Fitting a nanobody to a mixed hydrophobic and charged surface

The site on this target, a gluconate 2-dehydrogenase subunit 3 family protein from Betaproteobacteria, mixes aromatic and aliphatic side chains with acidic and basic ones. A binder has to cover the greasy parts without leaving nearby charges stranded. Every structure and effect described here is computed from a model of the interface, and none is measured.

Target sequence: MDVSRRSILKALGLGGLMTLAGGIAWKFRHKLVPFSEREEKILSRYIDLFIPADESPGALDLKLDASIINKARSNAGYAWLMRQGCAWLEQEAQSVFRGAFLRLPENQQIILIERLSTQSRGSTGFRFFRTLREDLFEKFYSRPEIWISLGFNGPPQPLGFTDHALPVRRDGRL

Starting nanobody: DVQLQASGGGSVQAGGSLRLSCVASQNILIFFDVGWYRQVPGSQRERVALIMGEKPFYAGSVEGRFTISRDNAKNSIYLQMNNLKPEDSAVYYCRAAAKRSYWGQGTQVTVSS

This is the structural model for those sequences.
């Protein structure tokens, strides 16, 4: 039995139908709206600013911008949030610096990312900042070449690391 | 621009403890790593401890003795240094990295035998 496909169908037929049906329709509408070339460039630039190459590989060296965009293609809520972040960056670039985000000098682009990080926790801007930050670091840390290239004495501390060779346990603990 | 203010250095006897602090002028969540480096005169600056995202990393020579932490509400990064040894004597620099690196002014740690 395919639980994920049947879960969607069962949710459409249950007492929560109105709320879930609205969420499903919203998801499919947003899934069908691809990123523009400009939005992809804004995300790539943002990701590069956030985890640049320095003494070790950066996020773009690991193609993490492509990973984020691919996730968005299969997750309408995630895609919507990423597009809202791009819109926020463009609006703030114009409002604060009178220019397009991609044309601003690097120090001004970093100022806008800092302003994102200080938005109220319930704002769409802060949700974009936190969600993308968490996804980038999760993807970045899953790469053994990162801790090896930094010259540390092994992988990250166990609390942030899952053993991929074993099935996920039902109790959520060791 | 981003400014980092380091403090907490000083002189201690071997086996002693010190806690270094570094206060940033901006939200430290915008940096992909924050951490501490040290430099002995005539040597290159070396990594001591980093936080990348939520995960700490340590140089082998300090693991188990030093603990890096941060307080996001205070925009501060800390280095708790326990069981200090004379070879830990150095100028300690905090660093915050985004597209460019930002460094604190340094704080001297001197461990006498």
């Amino acid at each position: 039995m395919d639980v994920s496909r049947r879960s969607i169908l069962k949710a459409l037929g249950l007492g929560g139908l109105m709320t879930l049906a609205g969420g499903i329709a919203w998801k499919f509408r947003h899934k069908l709206v691809p990123f523009s070339e400009r939005e992809e460039k804004i995300l790539s630039r943002y990701i590069d600013l956030f985890i640049p190459a320095d003494e070790s590989p950066g996020a773009l060296d690991l193609k993490l911008d492509a990973s984020i965009i691919n996730k968005a293609r299969s997750n309408a809520g995630y895609a919507w949030l990423m597009r809202q972040g791009c819109a926020w960056l463009e609006q703030e670039a114009q409002s604060v610096f009178r220019g397009a985000f991609l044309r601003l000098p690097e120090n001004q682009q970093i100022i806008l990312i800092e302003r994102l990080s200080t938005q109220s926790r319930g704002s769409t801007g802060f949700r974009f900042f936190r969600t993308l930050r968490e996804d980038l670091f999760e993807k970045f840390y899953s790469r053994p070449e990162i801790w090896i290239s930094l010259g540390f004495n092994g992988p990250p501390q166990p609390l942030g690391f899952t053993d991929h060779a074993l099935p996920v346990r039902r109790d959520g603990r060791l | 621009d981003v400014q980092l203010q380091a403090s907490g250095g000083g002189s201690v006897q071997a086996g002693g403890s010190l806690r270094l602090s570094c206060v940033a002028s901006q939200n430290i969540l915008i940096f992909f790593d924050v951490g501490w480096y040290r430099q002995v005169p005539g040597s290159q600056r070396e990594r001591v401890a980093l936080i990348m995202g939520e995960k700490p990393f340590y140089a082998g020579s300090v693991e188990g003795r030093f603990t890096i932490s941060r307080d996001n509400a205070k925009n501060s990064i800390y280095l708790q240094m326990n069981n200090l040894k004379p070879e830990d004597s150095a100028v300690y620099y905090c660093r915050a990295a985004a597209k460019r690196s930002y460094w604190g002014q340094g704080t001297q740690v001197t461990v006498s035998s």

Numbering runs sequentially along each chain, not by an antibody scheme. Each step is compared with the parent sequence, the best design up to that point.

Step 1 changes N to H at position 27, I to L at position 30 and G to R at position 53, giving a poorer predicted binder. In the parent, CDR1 residue N27 hydrogen bonds to target S117, and I30 rests on target I113, E114 and F129. The backbone of G53, in CDR2, bonds to target Y141. The variant cannot be placed reliably, so no single edit can be blamed.

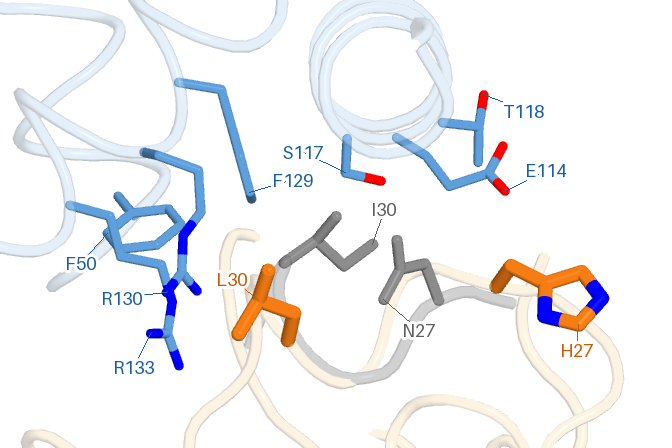
I to L at 30 and N to H at 27, overlaid on the parent pose near target E114, S117 and F129, with old side chains gray, new ones orange and target residues blue. The close-ups each come from a single predicted structure, whose polar contacts are dashed; the text counts only contacts that most of the models share.

Step 2, L to F at position 29, is predicted to destabilize the complex. This CDR1 leucine lies against target F129 and R133, and its backbone bonds to R133. A rigid ring may be too bulky here, though the model finds no dependable pose to show it.

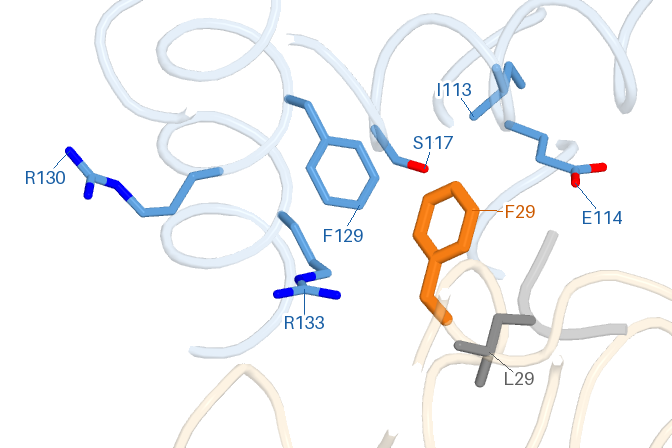
L to F at 29, beside target F129, R130 and R133.

Step 3 makes G to R at position 53 alone, and the modelled interaction gets weaker. Again the pose is uncertain. A long cation plausibly sits badly among target F137, F140 and Y141, with positive R133 nearby. The starting design remains the parent.

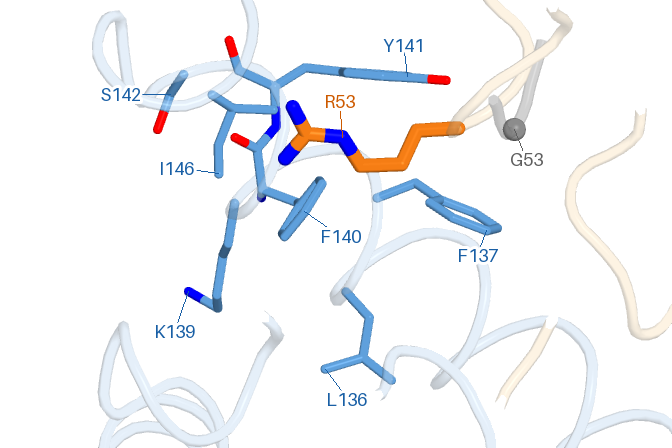
G to R at 53, overlaid on the parent pose near target F137, F140 and Y141.

Step 4 combines D to S at position 33, A to S at position 98 and K to F at position 99, and is predicted to stabilize the complex. In CDR3, K99 forms a salt bridge with target D48 but sits near the like charge of R45. F99 gives up both, keeps the backbone bond to target L49, and nestles against L49, F50, I110 and I113, a natural setting for a ring. S98 adds a hydrogen bond to the target F50 backbone, while position 33 has no lasting contact either way. The pose shifts and the credit cannot be divided. All three edits enter the parent.

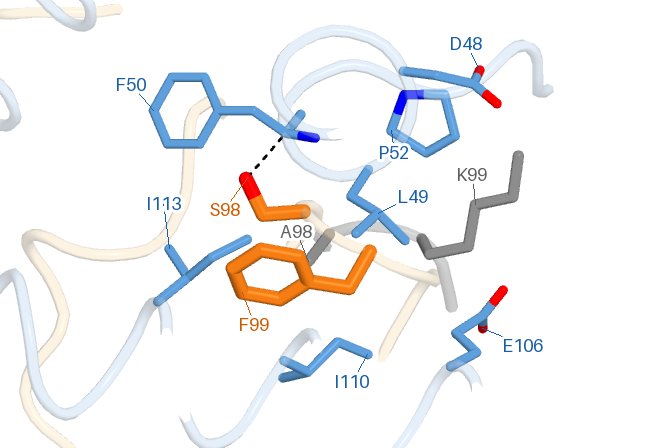
K to F at 99 and A to S at 98, with target D48, L49, F50, I110 and I113.

In step 5, R to H at position 100 yields a better predicted binder. The CDR3 arginine had a salt bridge with target E106, whereas histidine only grazes E106 and I110. These contacts do not explain the gain, which may come from the accompanying change of pose. H100 is kept.

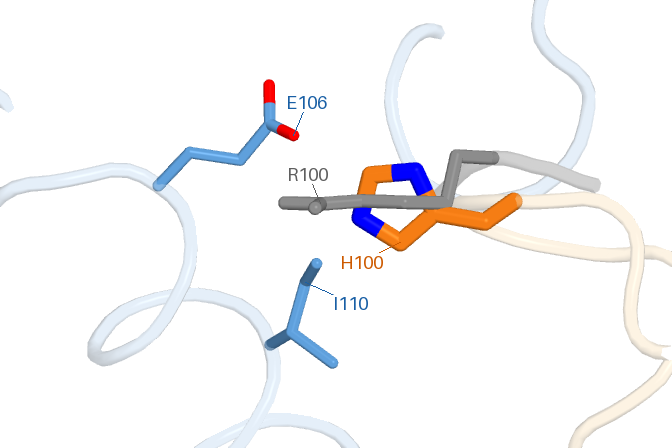
R to H at 100, near target E106 and I110.

With step 6, I to L at position 28 and G to L at position 53, the modelled interaction gets stronger. Position 28 stays clear of the target. Where glycine merely brushed target R133 and F137, L53 now fits among F50, R133, F137, F140 and Y141. The binder shifts, and its M52 regains a backbone bond to Y141. Filling an aromatic hollow with an uncharged side chain is a plausible reason, and would fit the result with arginine, but leucine is not tested alone. Both edits carry forward.

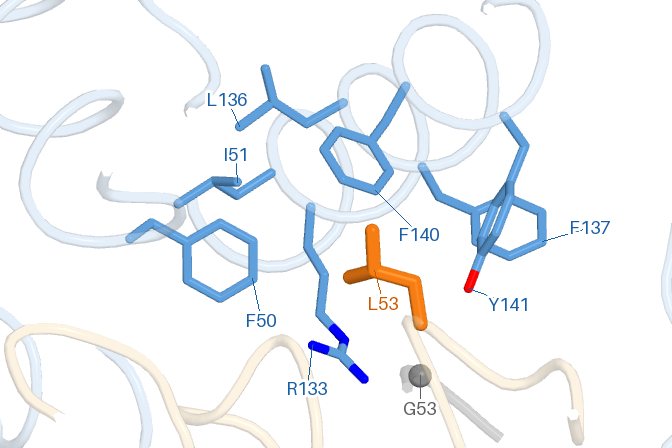
G to L at 53, among target F50, R133, F137, F140 and Y141.

Step 7, R to K at position 95 with S to F at position 98, is predicted to destabilize the complex greatly. In CDR3, K95 preserves the arginine's salt bridges to target D54 and E55. F98 loses the serine's bond to the F50 backbone and moves onto L49, F50, I110 and I113, while binder F99 slips off I113. The two rings may compete for one patch, although the lysine could also contribute.

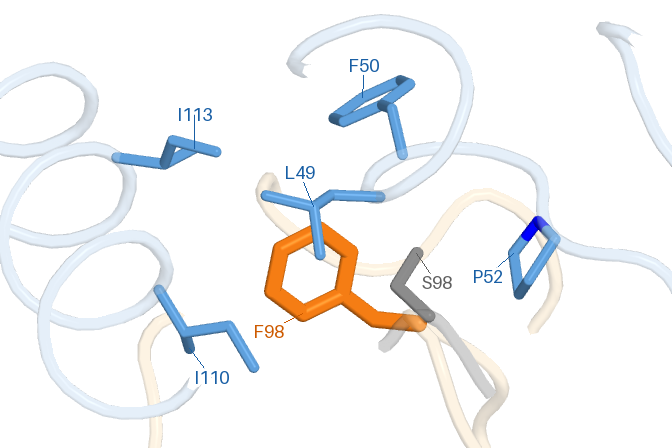
S to F at 98, with target L49, F50, I110 and I113.

Step 8 changes L to P at position 29, and the result is a much poorer predicted binder with no trustworthy pose. Leucine supplied packing on target F129 and a backbone bond to R133. Proline is shorter and constrains the backbone, which could disturb both. Together with step 2, this suggests a position sensitive to shape.

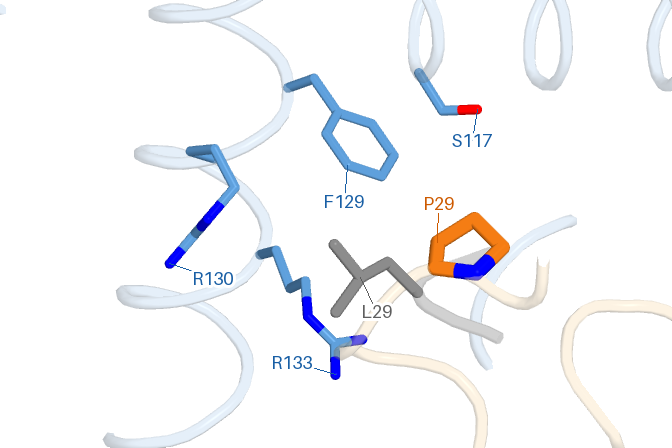
L to P at 29, overlaid on the parent pose near target F129 and R133.

In step 9, R to G at position 95, the modelled interaction gets far weaker. The salt bridges to target D54 and E55 vanish, and as the pose moves, framework residue Y37 also loses its hold on E55. This single edit suggests that the acidic loop needs a positive partner.

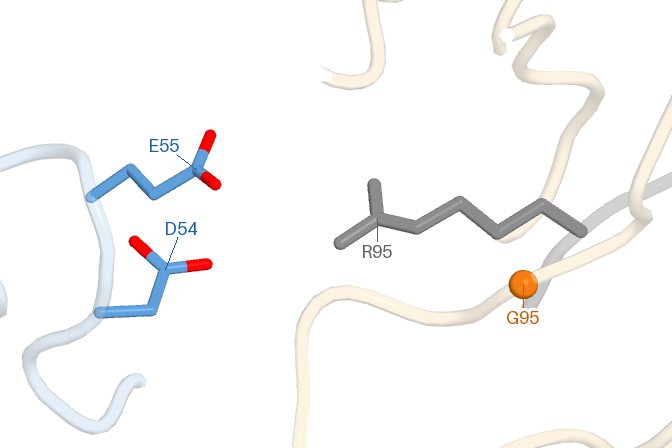
R to G at 95, facing target D54 and E55.

Step 10, N to G at position 27, is predicted to destabilize the complex. Glycine cannot replace the asparagine's hydrogen bond to target S117. The binder also shifts, with M52 losing its bond to target Y141 and L53 its packing there, so this small polar contact may help set the overall orientation.

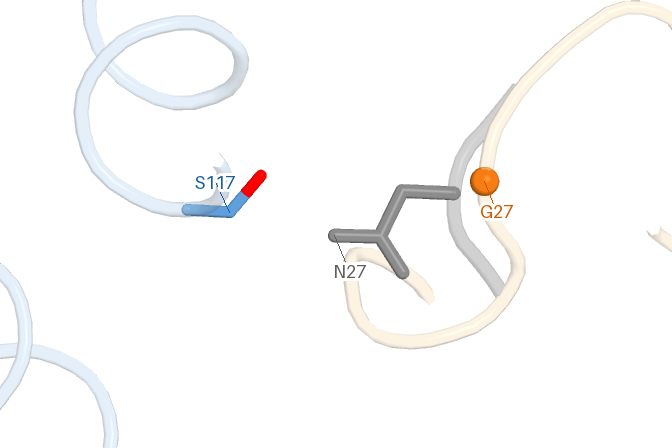
N to G at 27, beside target S117.

Step 11 brings Q to K at position 26, R to H at position 95 and S to M at position 98, making a far poorer predicted binder. In CDR1, K26 turns a hydrogen bond with target E114 into a salt bridge. However, H95 no longer engages D54 or E55, and framework Y37 and R47 let go of E55 too. M98 trades the bond to target F50 for a glancing contact with I110. The abandoned acids echo step 9 and probably account for part of the loss.

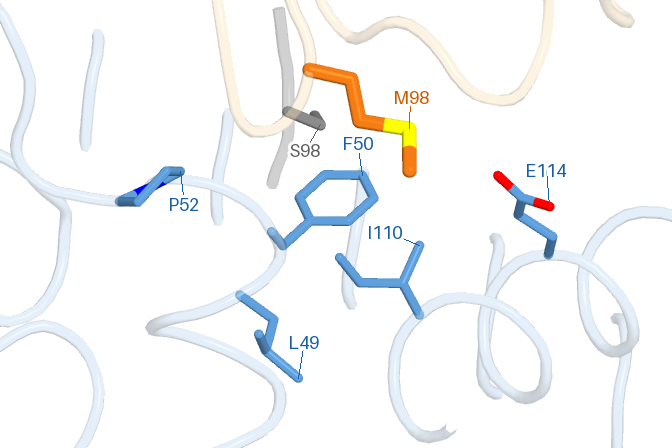
S to M at 98, with target L49, F50 and I110.

Step 12 changes F to D at position 31, F to L at position 32 and R to Y at position 95, and the modelled interaction weakens sharply. In the parent's CDR1, the F31 backbone bonds to target R133, and F32 covers F50, I51 and P52. No reliable pose emerges. Removing the charge at 95 is a likely contributor, but the edits cannot be separated.

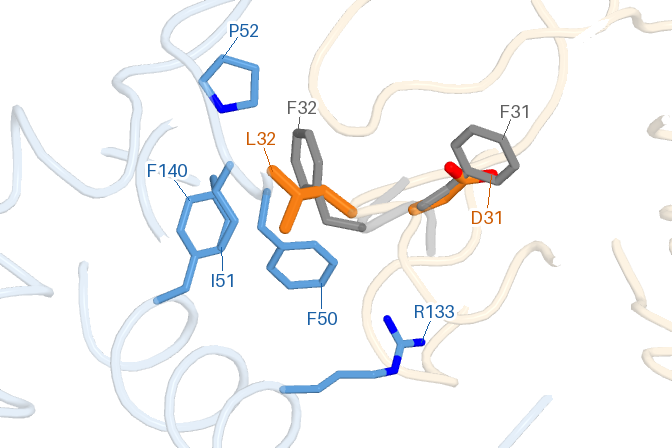
F to L at 32 and F to D at 31, overlaid on the parent pose near target F50, I51, P52 and R133.

Step 13 pairs F to G at position 32 with F to L at position 57 and is predicted to be strongly destabilizing. G32 leaves target F50, I51 and P52 behind. In CDR2, L57 still reaches target F152 but loses the ring's contact with Y141. Less hydrophobic surface is presumably buried, and the shifted pose also separates binder Y37 from target E55.

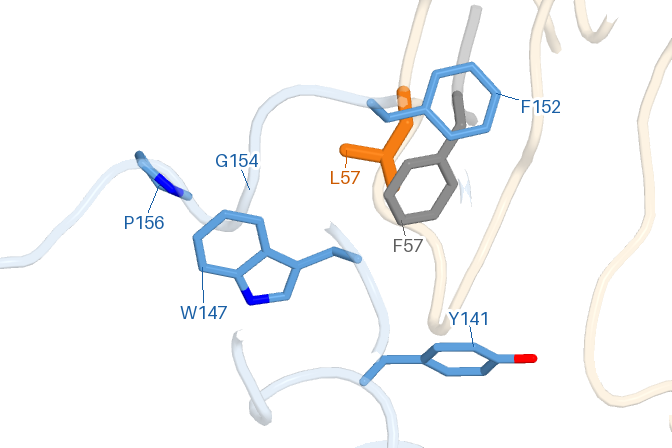
F to L at 57, with target Y141, F152 and P156.

Step 14 restores three starting residues, through L to G at position 53, S to A at position 98 and F to K at position 99, and predicted binding is about the same. G53 bonds through its backbone to target Y141, A98 makes only light contact, and K99 recovers its salt bridge to D48. Binder F32 picks up target D54 and F137. The parent stays, but the lesson matters: with L28, S33 and H100 present, either trio serves, so the earlier gains cannot simply be assigned to the new packing.

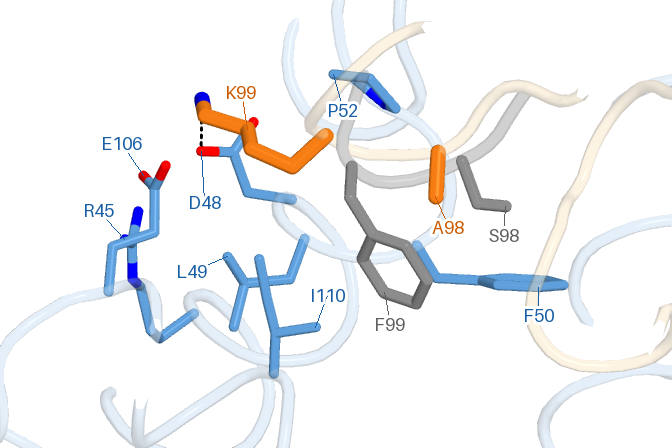
F to K at 99 and S to A at 98, with target R45, D48, L49 and F50.

Step 15 makes F to L at position 31, F to R at position 32 and F to W at position 99, producing a much poorer predicted binder. L31 loses the backbone bond to target R133. R32 gains a salt bridge with D54 but leaves F50 and P52. W99 still covers the hydrophobic patch, without the backbone bond to L49. Binder L53 and S98 also come off target F50, so the new ion pair seems a poor exchange for the lost fit.

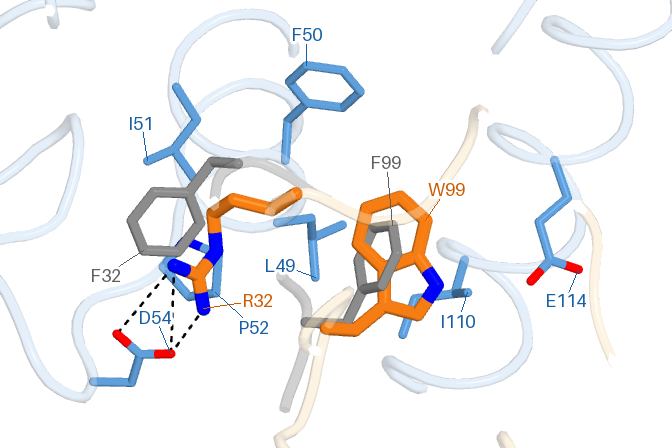
F to W at 99 and F to R at 32, with target L49, F50, P52 and D54.

Step 16 changes M to L at position 52, F to I at position 99 and S to R at position 101, and the modelled interaction gets far weaker. L52 keeps the backbone bond to target Y141 but stops packing against it. I99 loses target I113 and the backbone bond to L49. R101, in CDR3, gains a salt bridge to D54 and a bond to the A53 backbone, yet binder R95 loses E55, and F32 and L53 leave F50. The added charge may pull the binder out of position, though no edit is isolated.

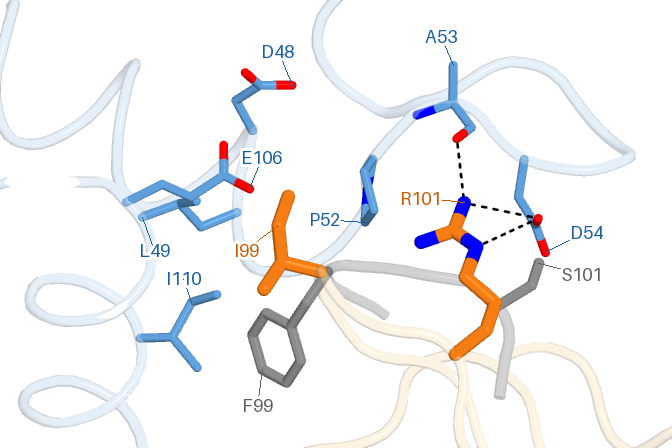
F to I at 99 and S to R at 101, with target L49, A53, D54 and I110.

The best design overall comes from step 6 and carries L28, S33, L53, S98, F99 and H100. It is a far better predicted binder than the start, with a moderately confident modelled interface.

Final sequence: DVQLQASGGGSVQAGGSLRLSCVASQNLLIFFSVGWYRQVPGSQRERVALIMLEKPFYAGSVEGRFTISRDNAKNSIYLQMNNLKPEDSAVYYCRAASFHSYWGQGTQVTVSS

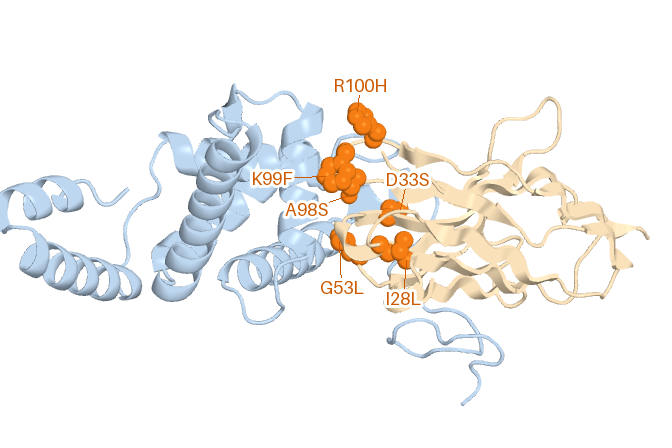
The final complex, target pale blue and binder pale orange, with side chains that differ from the start as orange spheres.

For this target, the predictions favor arginine at binder position 95 against target D54 and E55, supported by framework Y37 and R47. In CDR1 they favor asparagine at 27 for target S117 and leucine at 29 on F129. Rings at 32 and 57, with methionine at 52, cover the surface from target F50 to Y141 and F152, though these positions change only alongside others. Histidine is preferred to arginine at 100.

Positions 53, 98 and 99 allow a choice: leucine, serine and phenylalanine do about as well as glycine, alanine and lysine. Both sets keep 98 small and preserve the backbone bond from 99 to target L49. The predictions argue against an uncharged residue at 95, arginine at 53, phenylalanine or proline at 29 and, less certainly, bulk at 98 or new salt bridges that come at the cost of packing around target F50.